Target, a bacterial cupin type-2 domain-containing protein, or one domain of it: MGSLLTDIPSTLPSEIFQDLVKTDNVRIERIISKGHSTSDSDWYDQTEHEWVLVVKGQAKILFEDGMKELHLKEGDYVNISARQRHKVSWTHPTEETIWLAVFYS

Starting binder, a nanobody: QVQLVESGGGLVQAGGSLRLSCAASGSILDFNYMGWYRQAPGKQRELVAVIYNDGETSYADSVEGRSTISSDNAKNTVYLQLSSLKPEDTAVYYCNAQKVDFGHRRDRENYWGQGTQVTVSS

Predicted structure:
């Protein structure tokens, strides 16, 4: 058994990704962020669907279509369809944000 | 394809030290970061330490102050120095290398070694 809330580093020069489950059809990752955001010129355009939950902390996801921004707090989740262009526009700068991301086909 | 080979595991008494090595078959500068994870019986694989290609490091709370991650880029090798070892540090230690693409696809290239056993006796 494991915990998403353990072994969180206090110093995070960049995001850390950890596979929790990886099969042909599903990937489950813990992502740890602290003030990291996607560069202004970059957009994710991924071939997998992604269901993502903020377990702790706060973050914002910006969708290119309509420039819609979602503010996610603890317990909030969103499903991002394949090829739906998006980015992480903000993560809390002084508090770790712990994400649980499920990528599926 | 990159191969990662760990070494340096073994049996050590509590309070002792070990140095783990991870030799890569190619340039370690091609990765965004490399790191060490460990897996104890009945637990998921857990983060221990990460070293980024610019030399910055991150440590899990459980090993902060008792571990040092470093690299030798010329030898394509990453090291984990463990000190003040405790029985709860007993685990299989795995080397990991990641190339993270934050651009168009958010894809990751993710490589694992076979693991090296560390056993800490009382």
């Amino acid at each position: 058994m494991g915990s998403l809330l353990t072994d969180i580093p206090s110093t995070l020069p960049s995001e850390i990704f950890q596979d929790l489950v990886k099969t042909d059809n599903v990937r489950i990752e813990r992502i740890i962020s602290k003030g990291h955001s996607t560069s202004d010129s970059d957009w994710y355009d991924q071939t997998e669907h992604e269901w993502v939950l903020v377990v702790k902390g706060q973050a914002k996801i910006l969708f290119e279509d309509g420039m819609k921004e979602l503010h996610l707090k603890e317990g909030d989740y969103v499903n991002i369809s394949a090829r739906q262009r998006h980015k992480v526009s903000w993560t809390h700068p002084t508090e770790e944000t712990i994400w649980l991301a499920v990528f599926y086909s | 394809q990159v191969q990662l080979v760990e070494s340096g595991g073994g049996l050590v008494q509590a309070g002792g030290s070990l140095r783990l090595s991870c030799a890569a078959s190619g340039s370690i500068l091609d990765f965004n970061y490399m790191g060490w994870y460990r897996q104890a019986p009945g637990k998921q694989r857990e983060l221990v330490a990460v070293i980024y290609n610019d030399g910055e490091t991150s440590y899990a709370d459980s090993v902060e102050g008792r571990s040092t991650i470093s690299s030798d880029n010329a030898k394509n090798t990453v090291y984990l120095q463990l000190s003040s070892l405790k029985p709860e540090d007993t685990a299989v230690y795995y080397c990991n290398a990641q190339k993270v693409d934050f651009g168009h696809r958010r894809d990751r290239e993710n490589y694992w070694g076979q693991g090296t056993q560390v056993t800490v006796s009382s």

The site centres on the target's Ile16–Asp19 strand, with the loop around Pro13, Arg27 and Glu29 on another strand, and the loop around Tyr44. The nanobody meets it with all three CDRs and part of its framework. Numbering is sequential along each chain, not an antibody scheme. All structures and binding effects here are model predictions, not experimental findings.

Each mutant is compared with the reference, the best design so far. Swaps are always in the binder.

R108L is predicted to weaken binding. In CDR3, Arg108 lies against the target's Phe17 and forms salt bridges with its Asp19 and Glu29, despite nearby Arg27. Leucine cannot pair with those acids, which may be why the mutant has no reliable pose.

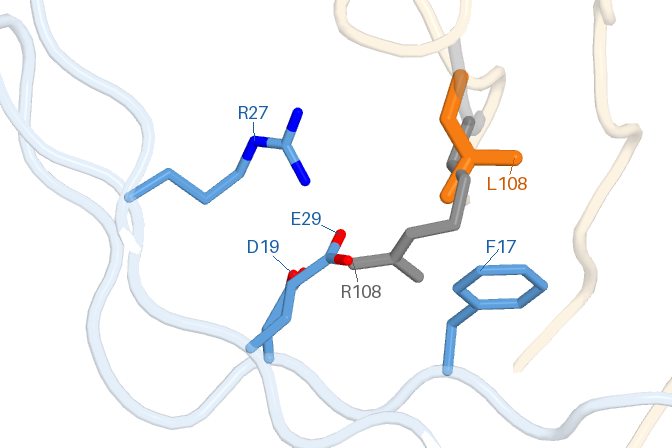
R108L by target Phe17, Asp19, Arg27 and Glu29, with the old side chain gray, the new one orange and target residues blue. Only one of the repeated predictions is pictured each time, with dashes for its possible hydrogen bonds; the description keeps to bonds found in a majority of the models.

Y52F gives a large predicted loss. Tyr52, in CDR2, rests on target Pro13 and Ser14 and hydrogen-bonds to the Ser14 backbone. Phenylalanine keeps the ring but lacks the hydroxyl, and the complex cannot be modelled with confidence.

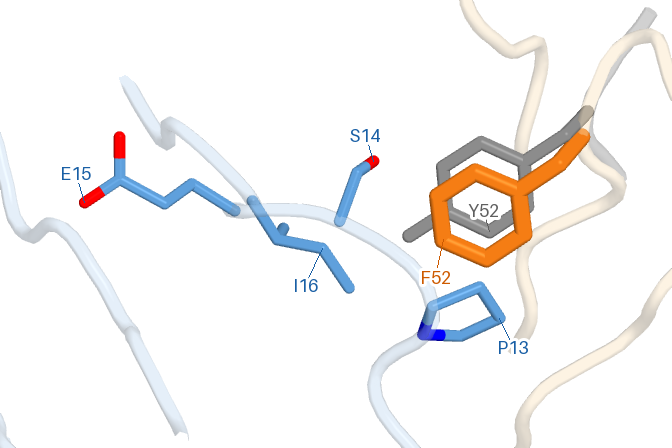
Y52F beside target Pro13, Ser14 and Ile16.

With E56Q/H104N, predicted binding is stronger, and this mutant becomes the reference. Gln56 in CDR2 still touches target Pro13, and Asn104 in CDR3 keeps the main-chain hydrogen bond to target Asp45. Binder Gln98 gains packing on target Phe17, while Arg108 loses its bridge to Asp19. Shedding a negative charge may suit this acidic target, but the contacts explain little and neither swap can take the credit alone.

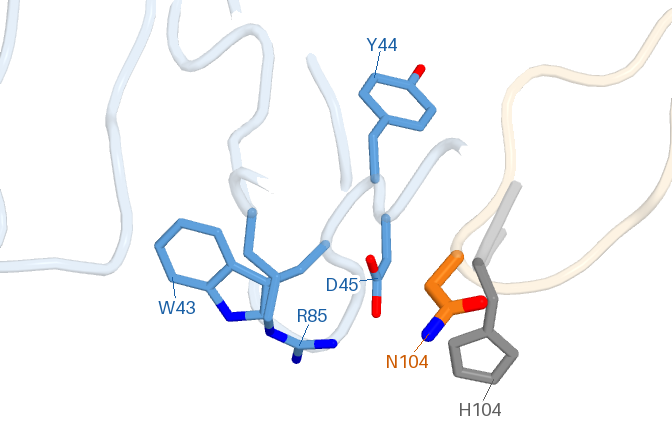
H104N near target Trp43, Tyr44 and Asp45.

Y52D is predicted to diminish binding sharply, leaving no dependable pose. Aspartate removes the ring that covers target Pro13 and Ser14, and is probably too short to replace tyrosine's hydrogen bond.

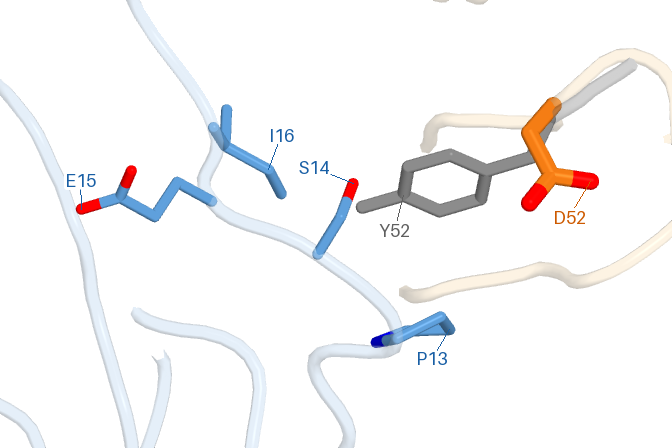
Y52D, laid onto the earlier pose, with target Pro13 and Ser14.

R108P brings a predicted loss. Proline touches target Arg27 but gives up arginine's packing on Phe17 and salt bridge to Glu29. Binder Phe102 picks up target Thr38 and Asp42, apparently without making up the difference.

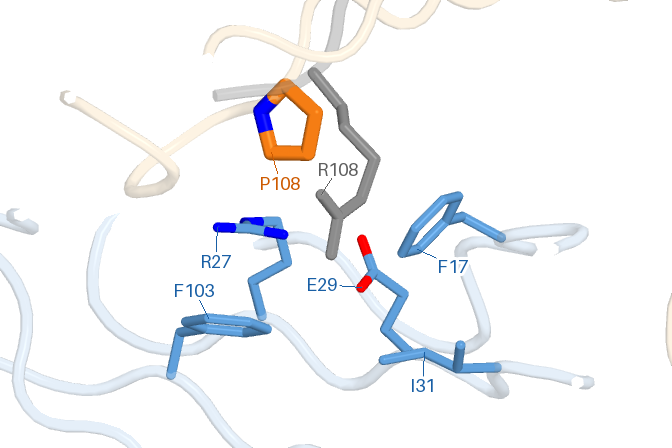
R108P among target Phe17, Arg27 and Glu29.

Predicted binding is much weaker for Y59W/R108Y, which cannot be placed with confidence. Tyr59 in CDR2 only grazes target Pro9 and Ser10, whereas replacing Arg108 again removes the partner of target Glu29. That fits the earlier losses, though the bulky tryptophan may contribute.

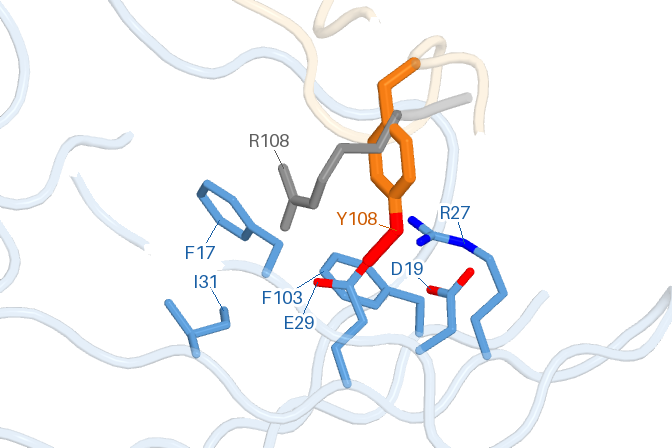
R108Y with target Phe17, Asp19, Arg27 and Glu29.

Y52F/N104D is predicted to weaken binding. Phe52 packs against target Pro13, Ser14 and Ile16 without the hydrogen bond. Asp104 loses the main-chain bond to target Asp45, perhaps because the two acids repel. CDR2 gains bonds to target Ser10 and Thr11, but the framework lets go of the target's N-terminus.

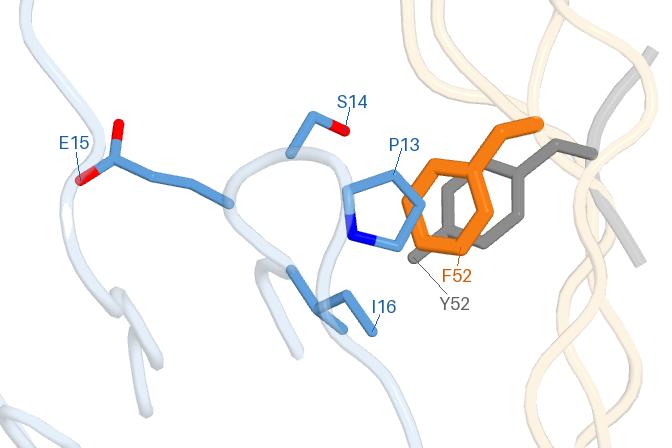
Y52F against target Pro13, Ser14 and Ile16.

Y33F produces a large predicted loss. Tyr33, in CDR1, hydrogen-bonds to the backbone of target Phe17. With only its hydroxyl removed, no convincing pose remains, suggesting that this bond anchors the binder to the strand.

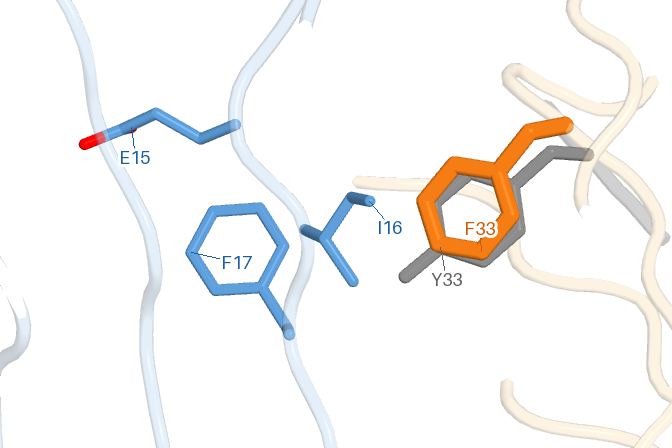
Y33F next to target Glu15, Ile16 and Phe17.

T57A/R106K/R108S is predicted to weaken binding greatly, and its pose is uncertain. Thr57 in CDR2 only brushes target Thr11 and Pro13. In CDR3, Arg106 lies on target Tyr44 and pairs with Glu50; lysine retains the charge but not the flat guanidinium. Ser108 cannot form the salt bridge to target Glu29, a likely but unseparated part of the cost.

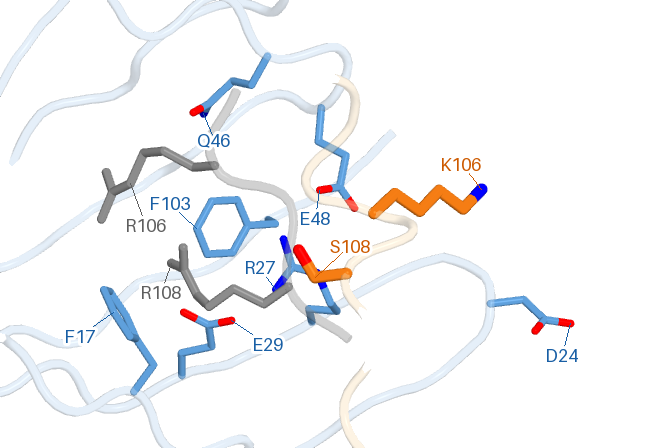
R106K/R108S, laid onto the earlier pose, near target Phe17, Arg27 and Glu29.

Q98W leaves predicted binding about the same. Like glutamine, tryptophan at this CDR3 position packs on target Phe17 and bonds to its backbone, and it also reaches Gln18, Asp19 and Glu29. The framework's bonds to target Met1 disappear, possibly offsetting the added surface.

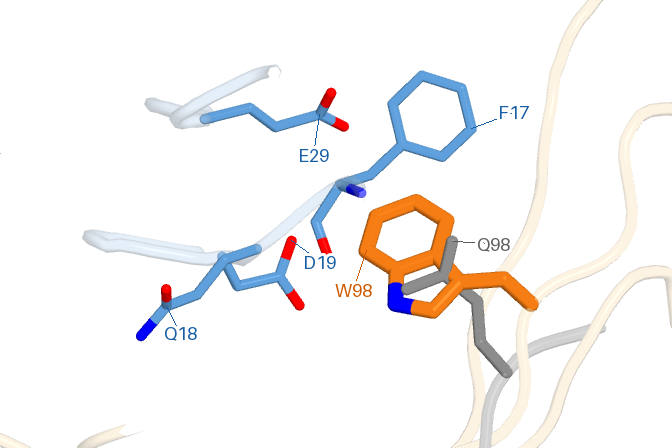
Q98W with target Phe17, Gln18, Asp19 and Glu29.

Q98F yields a predicted gain and is carried forward. Phenylalanine gives up the backbone hydrogen bond but sets a nonpolar ring against target Phe17. Binder Phe102 also spreads onto target Thr38, Asp42 and Trp43, although Arg106 leaves Tyr44 and Ser62 loses its bond to Asp7. A ring smaller than tryptophan's may let CDR3 settle better.

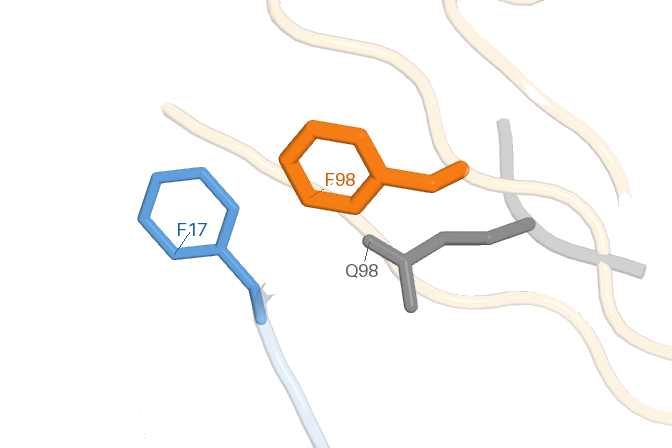
Q98F against target Phe17.

For Y33N/Y52L/F98L, predicted binding is weaker. Asn33 loses tyrosine's packing on target Ile16 and its bond to the Phe17 backbone, and merely skims Ser14. Leu52 still covers target Pro13 and Ser14, without a hydrogen bond, and Leu98 still meets Phe17. All these swaps remove aromatic rings, so the cost cannot be assigned to one.

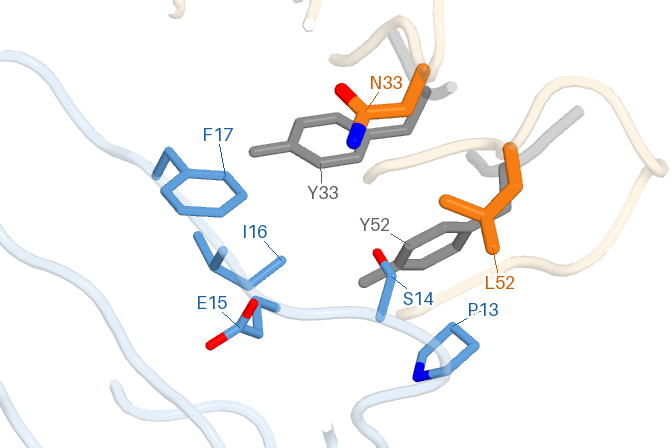
Y33N/Y52L along target Pro13 to Phe17.

Y59V/G103R/R106G is predicted to boost binding and becomes the reference. Val59 stays marginal near target Pro9 and Ser10. Arg106 no longer has a steady contact to lose, and glycine there just grazes target Lys22 and Arg27. Arg103 makes a main-chain hydrogen bond with target Thr47, despite nearing Arg83, and binder Phe102 makes another with Asp45. Moving a flexible glycine along CDR3 may reshape the loop, though no swap is tested alone.

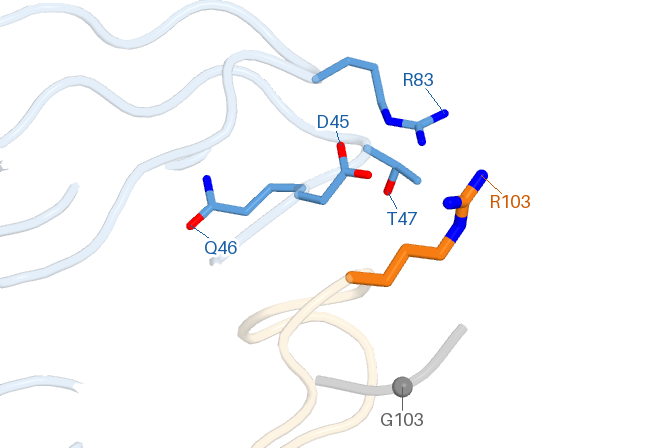
G103R, with the old binder laid onto the new pose, by target Asp45, Thr47 and Arg83.

F31L/Y52F/F98N shows a predicted loss, and the pose shifts. Position 31 in CDR1 makes no lasting contact either way. Phe52 adds target Ile16 to its packing, and Tyr52 has no hydrogen bond to lose in this reference. Asn98 scarcely reaches target Phe17, making it a plausible cause.

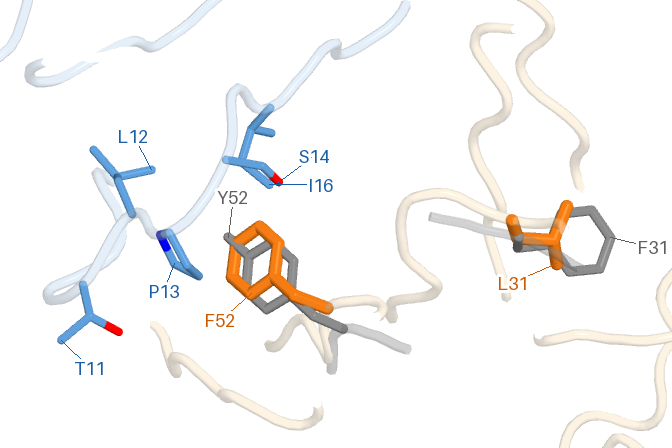
F31L/Y52F with target Pro13, Ser14 and Ile16.

D54N/F98N/D101I is predicted to diminish binding severely. Asn54 in CDR2 only skims target Pro13, and position 101 in CDR3 remains without a stable partner. Asn98 again pulls away from target Phe17, while binder Phe102 loses Trp43 and its bond to Asp45. Arg108 regains target Phe17 and Glu29, so the size of the loss is hard to read from contacts.

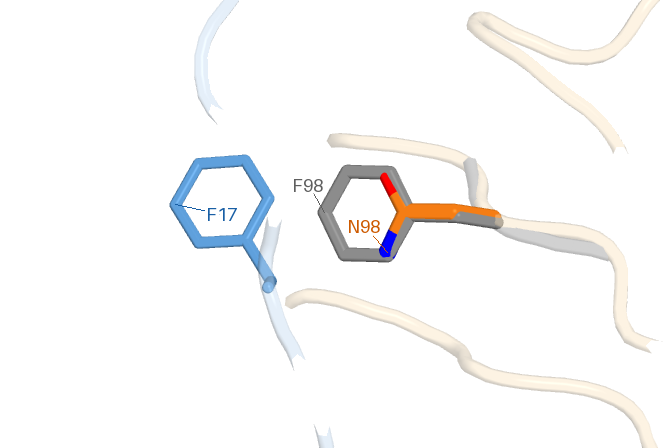
F98N beside target Phe17.

R103E makes essentially no difference to predicted binding. Glutamate loses the main-chain bond to target Thr47, but also ends the like-charge approach to Arg83. Binder Arg105 leaves target Arg27 and Glu29 and takes over the Asp45 bond from Phe102. The loop seems able to rearrange, so arginine at 103 looks dispensable.

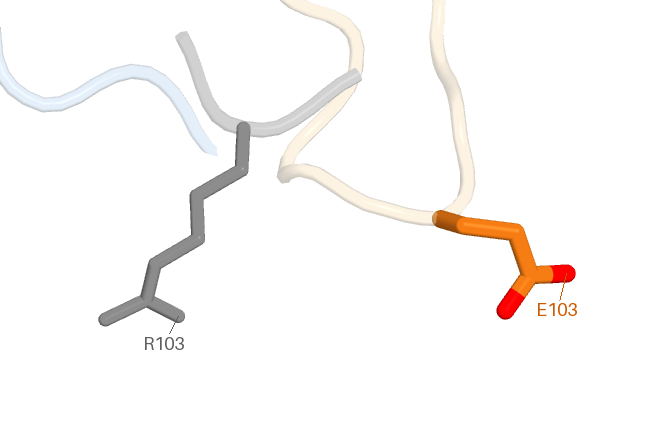
R103E, with the old binder laid onto the new pose and no target residue close enough to draw.

F98N on its own is predicted to weaken binding. The short, polar asparagine hardly meets target Phe17, and binder Phe102 and Arg103 lose their main-chain bonds as Arg105 moves onto target Asp45 and Thr47. This supports a role for the ring at 98 and suggests that the other swaps deepen the loss in D54N/F98N/D101I.

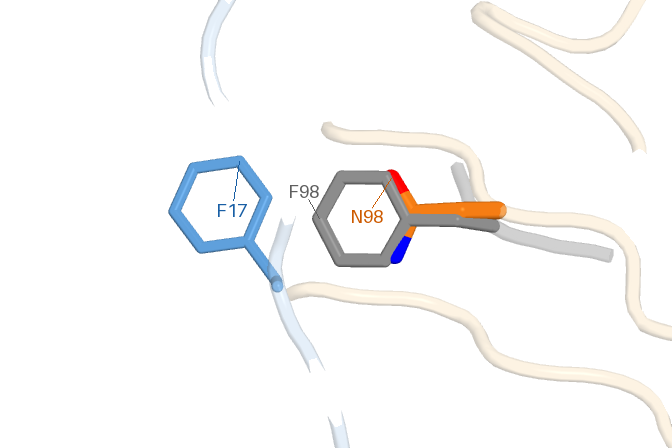
F98N facing target Phe17.

The best design overall carries E56Q/Y59V/Q98F/G103R/H104N/R106G. Its predicted binding is much stronger than the starting binder's, with moderate confidence in the modelled interface.

Final sequence: QVQLVESGGGLVQAGGSLRLSCAASGSILDFNYMGWYRQAPGKQRELVAVIYNDGQTSVADSVEGRSTISSDNAKNTVYLQLSSLKPEDTAVYYCNAFKVDFRNRGDRENYWGQGTQVTVSS

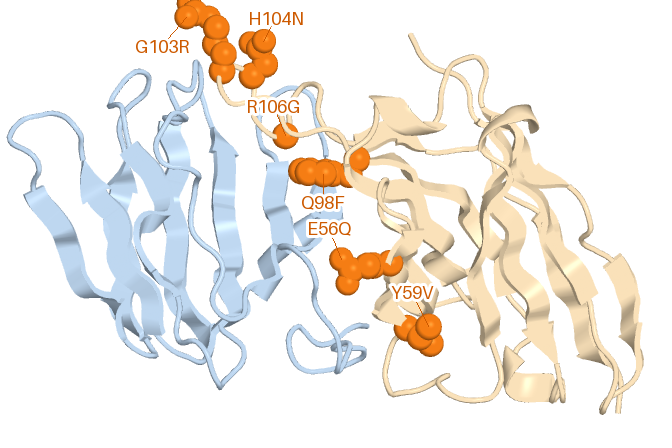
The final complex, with the target pale blue, the binder pale orange and the changed side chains as orange spheres.

The predictions favor a binder built around target Phe17, with Tyr33 bonding to its backbone and Phe98 packing against it. At 98, tryptophan offers no advantage over glutamine, and asparagine is best avoided. Tyrosine is preferred at 52, over target Pro13 and Ser14: every mutant replacing it fares worse, although its hydrogen bond does not persist. Framework residues Tyr37, Arg45 and Leu47 support this region, but are never varied.

In CDR3, the models favor aromatic Phe102 against the target's Asp42–Tyr44 stretch, main-chain bonds around Asp45, and an arginine near Glu29. Arg108 supplies that charge early and Arg105 in the final design, so the losses at 108 may depend on loop shape. Position 103 tolerates either charge. The clearest changes to avoid are removing the hydroxyl at 33, putting an acid at 52, and taking away Arg108 while it pairs with target Glu29.